Client: The target is the damage-inducible protein DinB from Pedobacter.

Target sequence: MKMNLQTLTKDLCAYNLWANHELVKQLTEKKEGTAADSIELPHINQKLSRLLAVEEEWMQKIRCKETRSPEERVFEGAIDALLKDLVVQSESFLNYVSELSEETLKEKVAFDISGGGDLKMSRYEMIQHTVGDSTHHRGEIVIS

Starting binder: MTAEERKAYYRRQFEEYRKEYRAFNAKHPGTPALFGGPFTLEAFDEYLDEIWDALVELIDEDEQ

Here is the predicted structure of the unmutated complex.
Amino acid sequence: MKMNLQTLTKDLCAYNLWANHELVKQLTEKKEGTAADSIELPHINQKLSRLLAVEEEWMQKIRCKETRSPEERVFEGAIDALLKDLVVQSESFLNYVSELSEETLKEKVAFDISGGGDLKMSRYEMIQHTVGDSTHHRGEIVIS
Amino acid sequence: MTAEERKAYYRRQFEEYRKEYRAFNAKHPGTPALFGGPFTLEAFDEYLDEIWDALVELIDEDEQ
Repeated sequence: MKMNLQTLTKDLCAYNLWANHELVKQLTEKKEGTAADSIELPHINQKLSRLLAVEEEWMQKIRCKETRSPEERVFEGAIDALLKDLVVQSESFLNYVSELSEETLKEKVAFDISGGGDLKMSRYEMIQHTVGDSTHHRGEIVIS
Repeated sequence: MTAEERKAYYRRQFEEYRKEYRAFNAKHPGTPALFGGPFTLEAFDEYLDEIWDALVELIDEDEQ
């Protein structure tokens, strides 16, 4: 039986949440497994901040809410706070999309790109972009 | 962006999903997913195929 759009969307976002939990596990294990705690964290913090911003900003676009410029989102706290925020954000994203009807998922949303004019996409496609971009950024973190 | 260009972009994303799942599952095999229980590679591929079909349908509808 073909799964409906709501189930497919929820499953994709559940995957994204799982993947972020796995990222947290791997970064936590890497930190604990280093006897001297010598791993440089500032570039990882920068990449994590970008991953978090991707999920936050896309969610706000999908909800037709005002977003901040990506350049204005700078995280200066401890990496543990960033990892916690990432999981919380991904849980919020899954909870939000789980409540959307098929009609709402198919509805096209106009959103602004700074200086670039308006884009218009269905929420379903915007969710695909969010999870895809998140997956790409996670790949960059895991390789580093 | 044309429908074919959008599909090509998403095909690349779907390969990144598969690569990621295989790498994470190899590191922590059998870890239950938060949403469902343990995913097999086969079950994950089936989900991706269904998601792809739905995405293509929506992209093709936009062309009409």

Consultant: All structures and changes in binding discussed here are computed predictions, unconfirmed by measurement.

Client: How is binding affected by swapping the binder's tyrosine 9 to glutamine?

Consultant: It isn't, really, in the prediction. Tyr9, in the first helix, hydrogen-bonds to target His129 and Asp133, while glutamine only grazes His129. Binder Gln13 picks up a bond to that histidine, which may compensate. The parent sequence, meaning the best design so far, stays unchanged.

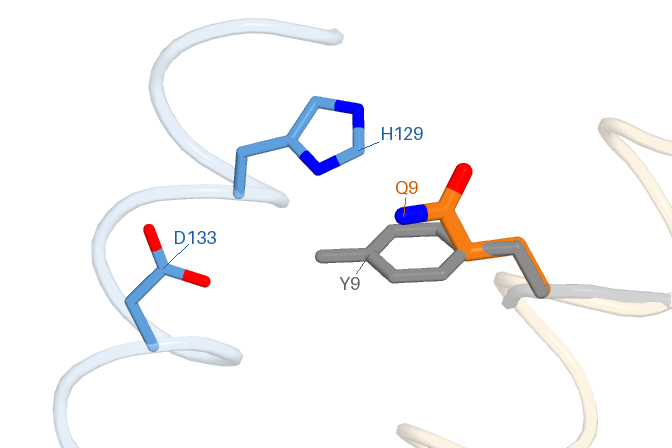
Tyrosine 9 to glutamine, with the old side chain gray, the new one orange, and target His129 and Asp133 blue. Only one of the repeated predictions is pictured each time, with dashes for its possible hydrogen bonds; the text goes by what most predictions agree on, which may be fewer bonds.

Client: How does isoleucine 51 to tyrosine compare with the parent sequence in affinity?

Consultant: It is predicted to outperform it, and the swap is kept. In the third helix, tyrosine retains isoleucine's packing against target Leu8 and Leu12. A backbone hydrogen bond with target Tyr124 goes, but the new side chain both packs against and hydrogen-bonds to target Gln128. A ring with a polar tip plausibly suits this partly greasy, partly polar patch.

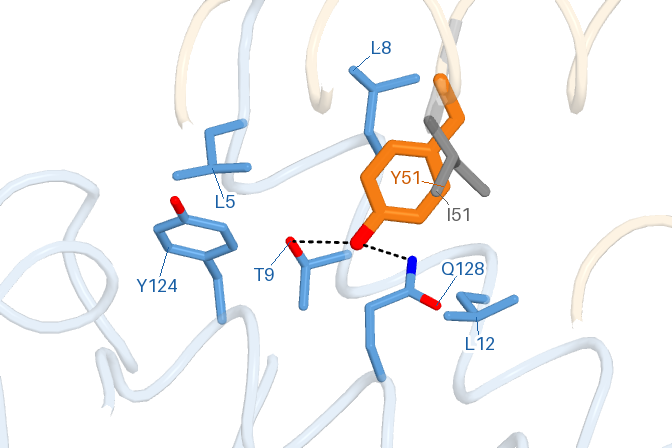
Isoleucine 51 to tyrosine, with target Leu8, Leu12, Tyr124 and Gln128.

Client: Does leucine 55 to isoleucine make the association less stable?

Consultant: No, predicted stability is about the same. Both of these similarly sized hydrophobic residues rest against target Tyr124. The parent sequence keeps Leu55.

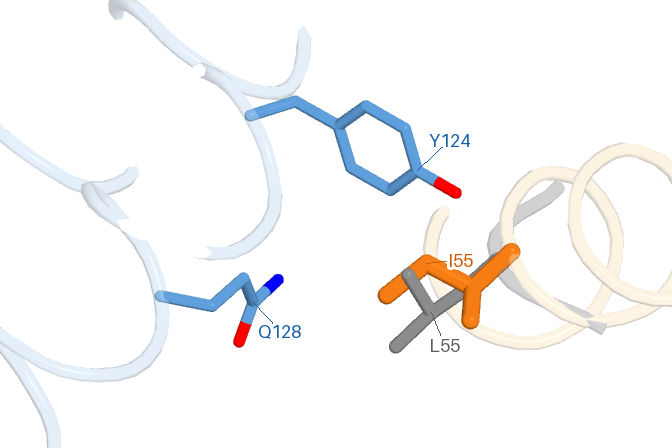
Leucine 55 to isoleucine, with target Tyr124 and Gln128.

Client: How would you describe the impact of proline 32 to valine with tyrosine 47 to methionine?

Consultant: Negative, according to the prediction, so neither is kept. Val32, in the second helix, makes fuller contact with target Trp18 than proline does. In the third helix, however, Tyr47 hydrogen-bonds to the backbone of target Leu8 and Leu12 and lies against Leu8 and Asp11, whereas methionine finds no lasting contact. Binder Tyr51 also loses its hold on target Gln128.

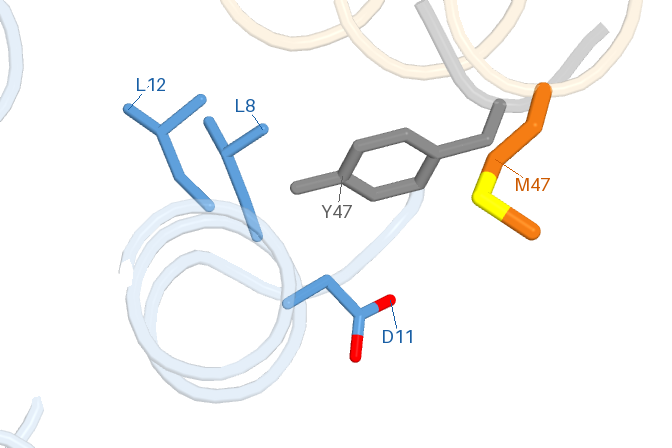
Tyrosine 47 to methionine, with target Leu8, Asp11 and Leu12.

Client: True or false: phenylalanine 44 to aspartate with glutamate 50 to proline would outperform the parent sequence.

Consultant: False, it is predicted to bind far worse, and both are dropped. Aspartate gives up Phe44's packing against target Tyr15, proline loses most of Glu50's contact with target Met3, and the binder shifts. A charge replacing a hydrophobic ring could be responsible, as could proline disturbing the third helix.

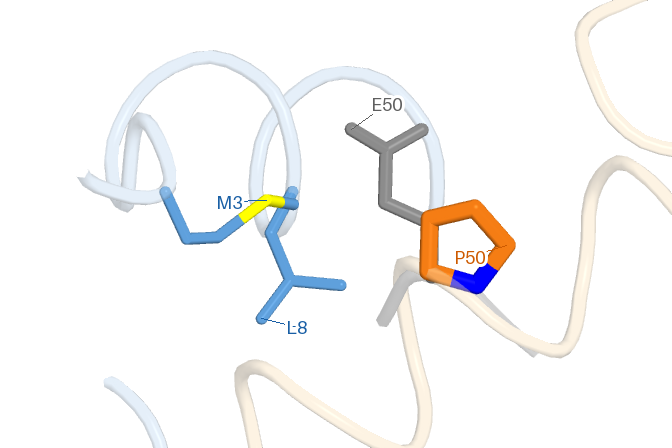
Glutamate 50 to proline, with target Met3 and Leu8.

Client: How is binding affected by tyrosine 47 to methionine alone?

Consultant: Negatively, the prediction says, so Tyr47 stays. Methionine touches target Asp11 but has no hydroxyl to bond to the backbone of target Leu8 and Leu12. Binder Tyr51 again loses its hydrogen bond to target Gln128. This swap is costly by itself, which suggests that Tyr47 is an anchor and also steadies its neighbor.

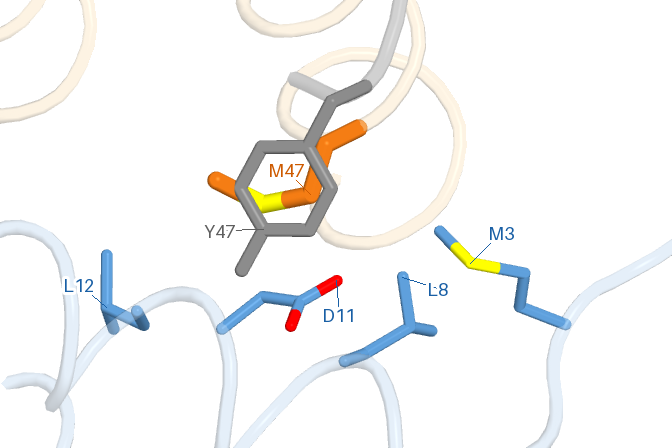
Tyrosine 47 to methionine, with target Met3, Leu8, Asp11 and Leu12.

Client: How does tyrosine 9 to leucine with tyrosine 17 to arginine compare with the parent sequence?

Consultant: It matches it closely in predicted affinity and is not adopted. Leu9 loses the hydrogen bond to target His129. Arg17, also in the first helix, keeps tyrosine's contacts with target Leu12 and Tyr15 but not Val131, Gly132 or Thr135. New hydrogen bonds from binder Gln13 and Glu16 to target Gln128 and His136 may offset the losses.

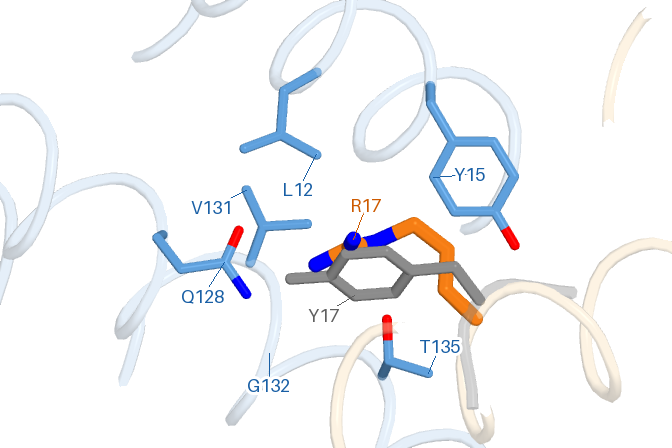
Tyrosine 17 to arginine, with target Leu12, Tyr15, Val131, Gly132 and Thr135.

Client: Does glutamate 16 to asparagine with glutamate 20 to serine destabilize the association?

Consultant: No, computed stability is about the same, and the parent sequence stands. Binder position 16 only brushes the target with either residue. Ser20 keeps glutamate's hydrogen bond to target Tyr15 but loses its packing against target Thr135 and its salt bridge to Arg138, so that charge pair appears dispensable.

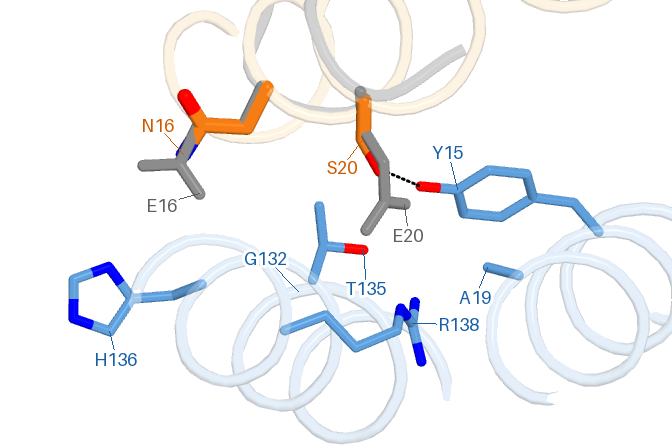
Glutamate 16 to asparagine and glutamate 20 to serine, with target Tyr15, Thr135, His136 and Arg138.

Client: What is the impact of tyrosine 9 to glutamate with glutamate 20 to phenylalanine?

Consultant: Strongly negative, as predicted binding goes, and neither is kept. Glu9 scarcely reaches target His129. Phe20 trades glutamate's polar bonds for packing against target Tyr15, Trp18, Ala19, Thr135 and Arg138, so more contact is not necessarily better. The ring may crowd the site, or Glu9 may be repelled by target Asp133, but the contacts don't settle it.

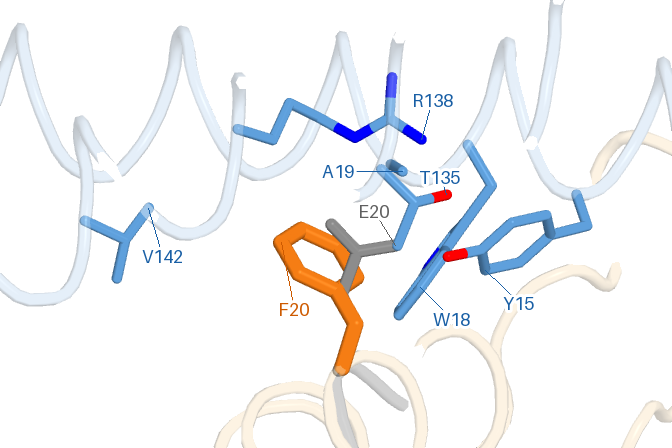
Glutamate 20 to phenylalanine, with target Tyr15, Trp18, Ala19, Thr135 and Arg138.

Client: True or false: phenylalanine 24 to leucine with tyrosine 51 to isoleucine would beat the parent sequence.

Consultant: False, its predicted binding is far weaker, so both are rejected. Leu24, in the first helix, still meets target Trp18, Ala19 and Glu22 but lacks the ring's reach to Gln26 and Val142. Ile51 undoes the earlier improvement and loses target Gln128. Both losses may contribute.

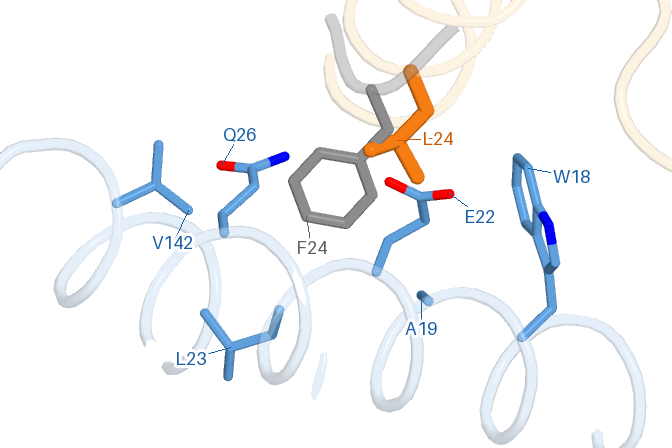
Phenylalanine 24 to leucine, with target Trp18, Ala19, Glu22, Gln26 and Val142.

Client: How is binding affected by glutamate 20 to glutamine with tyrosine 51 to serine?

Consultant: Hardly at all, in the prediction, and the parent sequence stays. Gln20 replaces the salt bridge to target Arg138 with a hydrogen bond. Ser51 gives up tyrosine's contacts but hydrogen-bonds to target Tyr124. These alternative polar links may make up the difference.

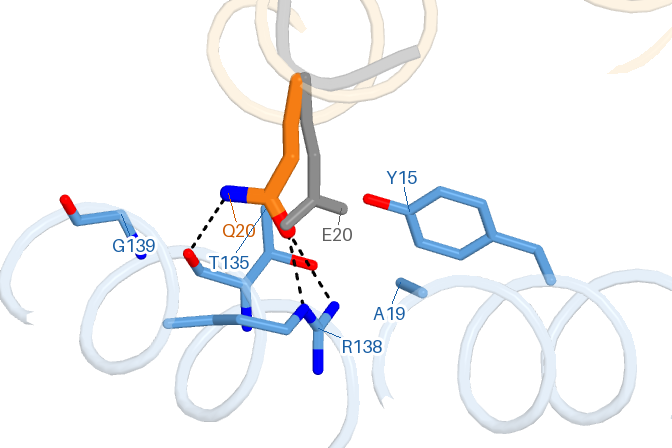
Glutamate 20 to glutamine, with target Tyr15, Thr135 and Arg138.

Client: How does the variant with phenylalanine 44 to isoleucine and tyrosine 51 to alanine compare?

Consultant: Its expected affinity is close to that of the parent sequence, which is retained. Ile44 loses target Tyr15, and Ala51 has only a backbone hydrogen bond with target Tyr124. Binder Glu16 gains contact with target His136, and binder Tyr47 with target Leu12, but the contacts don't fully explain why losing both rings costs so little.

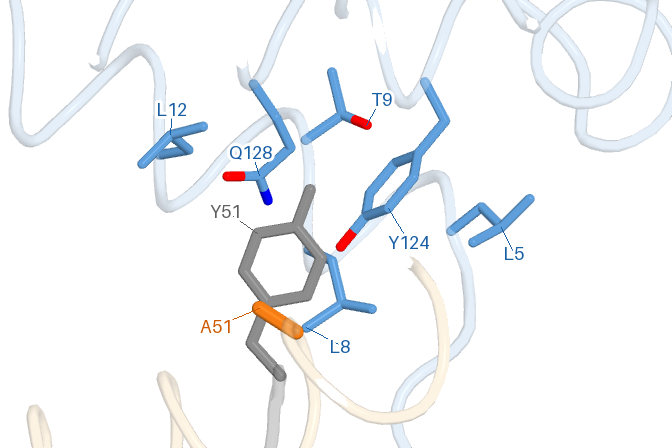
Tyrosine 51 to alanine, with target Leu8, Leu12, Tyr124 and Gln128.

Client: Does phenylalanine 14 to leucine with tyrosine 17 to isoleucine make the association less stable?

Consultant: No, it is predicted to become more stable, and both swaps join the parent sequence. Binder position 14 only skims target Gln128 either way. Ile17 keeps target Tyr15 and Thr135 while giving up Leu12, Val131 and Gly132. Meanwhile binder Arg6, Gln13 and Glu16 gain contacts with target Glu125, Gln128 and His136, respectively. Smaller side chains may let the first helix settle better, though neither swap can be credited alone.

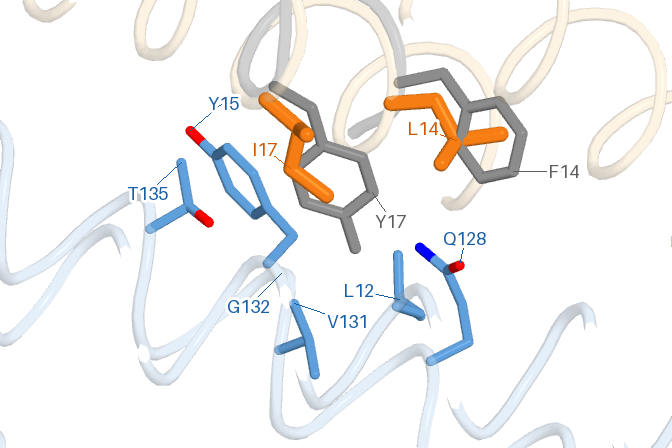
Phenylalanine 14 to leucine and tyrosine 17 to isoleucine, with target Leu12, Tyr15, Gln128 and Thr135.

Client: How would you describe the impact of glutamate 20 to alanine with phenylalanine 24 to leucine?

Consultant: Negative, by the prediction, so neither is carried forward. Ala20 cannot make glutamate's polar bonds to target Tyr15 and Arg138, and Leu24 again falls short of target Gln26 and Val142. Both variants containing Leu24 fare worse, which hints that the ring matters, although each includes another swap.

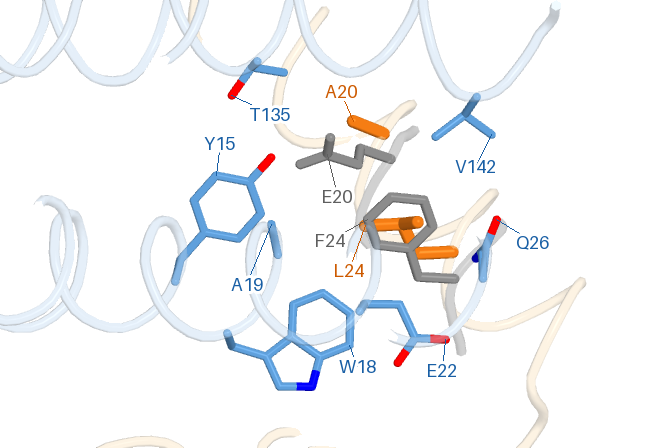
Glutamate 20 to alanine and phenylalanine 24 to leucine, with target Tyr15, Trp18, Gln26 and Val142.

Client: True or false: proline 32 to alanine with glycine 37 to valine would outperform the parent sequence.

Consultant: True, it is predicted to bind better, and both are kept. Ala32 rests against target Trp18, as proline does in the parent sequence. In the loop, where glycine has no stable contact, Val37 packs against target Tyr15. Binder Thr31 gains hydrogen bonds to target Trp18 and Glu22, and binder Phe35 reaches target Leu17. Together the swaps seem to add hydrophobic coverage and seat the second helix better.

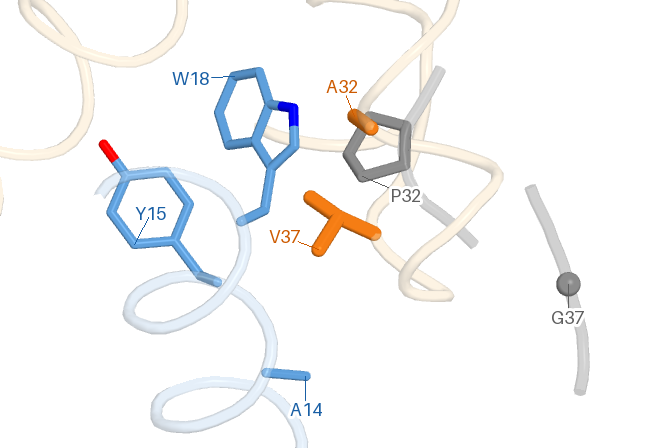
Proline 32 to alanine and glycine 37 to valine, with the old binder overlaid on the new pose beside target Ala14, Tyr15 and Trp18.

Client: How is binding affected by glutamate 16 to proline with phenylalanine 35 to leucine?

Consultant: Negatively, as modelled, and both are dropped. Pro16 loses glutamate's hydrogen bond and packing with target His136, and may distort the first helix, where other contacts also slip. Leu35 keeps target Leu17 and Trp18 but loses His21. Either swap could carry the cost.

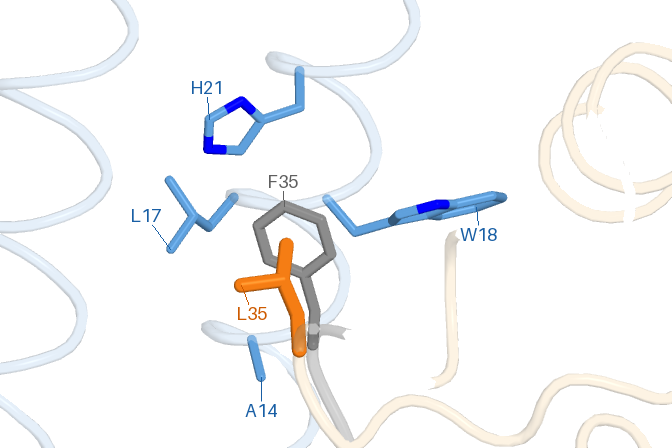
Phenylalanine 35 to leucine, with target Leu17, Trp18 and His21.

Client: How does lysine 27 to leucine with histidine 28 to arginine compare with the parent sequence?

Consultant: It matches it closely in computed affinity and is not adopted. Leu27 lies against target Gln26 as lysine does. In the adjoining loop, Arg28 turns histidine's hydrogen bonds to target Glu22 and Glu29 into salt bridges. These may add little because charged groups also interact well with water.

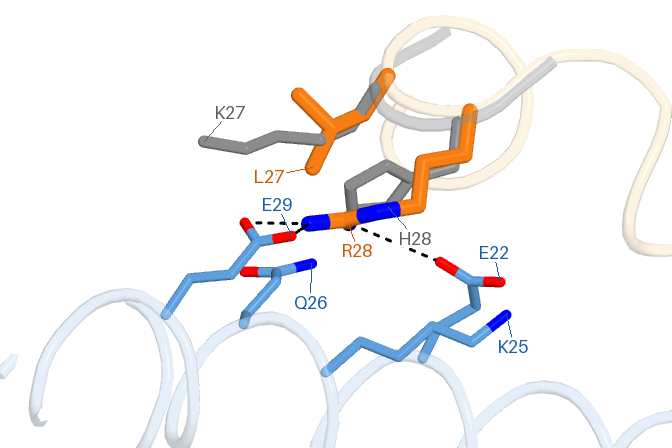
Lysine 27 to leucine and histidine 28 to arginine, with target Glu22, Lys25, Gln26 and Glu29.

Client: Which design is best overall?

Consultant: The one combining isoleucine 51 to tyrosine, phenylalanine 14 to leucine, tyrosine 17 to isoleucine, proline 32 to alanine and glycine 37 to valine. It is predicted to bind far better than the start, with a confidently modelled interface.

Final binder: MTAEERKAYYRRQLEEIRKEYRAFNAKHPGTAALFGVPFTLEAFDEYLDEYWDALVELIDEDEQ

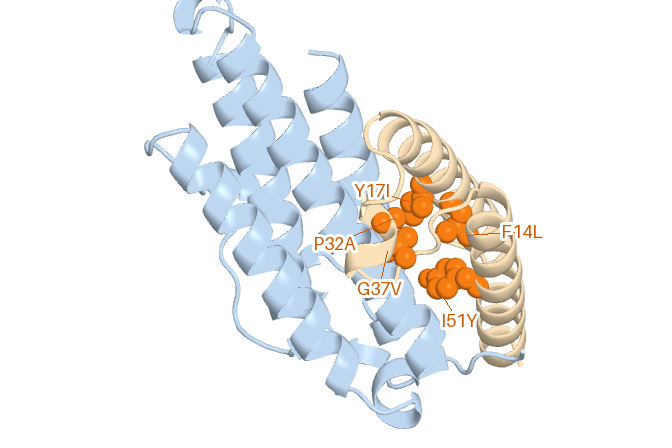
The whole final complex, with the target pale blue, the binder pale orange and the side chains that differ from the start as orange spheres.

Client: What does this target want from a binder?

Consultant: The predictions favor hydrophobic coverage around target Tyr15 and Trp18, supplied by binder Ile17, Tyr21, Phe24, Ala32, Phe35, Val37 and Phe44. Bigger is not always better, since the binder's Leu14 and Ile17 together beat the aromatic pair. Its Ala32 and Val37 are likewise favored as a pair.

Near target Leu8 and Leu12, they favor tyrosine at binder position 47, where it bonds to the target's backbone. At binder position 51, tyrosine beats isoleucine, though serine and alanine hold level in paired swaps. Binder position 20 appears to suit a polar side chain that reaches target Tyr15 or Arg138, with charge optional, while positions 9, 27, 28 and 55 tolerate some change.

The predictions argue directly against methionine at binder position 47. On the evidence of paired swaps only, they also discourage proline at helical positions 16 and 50, acidic residues at 9 and 44, phenylalanine or alanine at 20, and leucine in place of the rings at 24 and 35.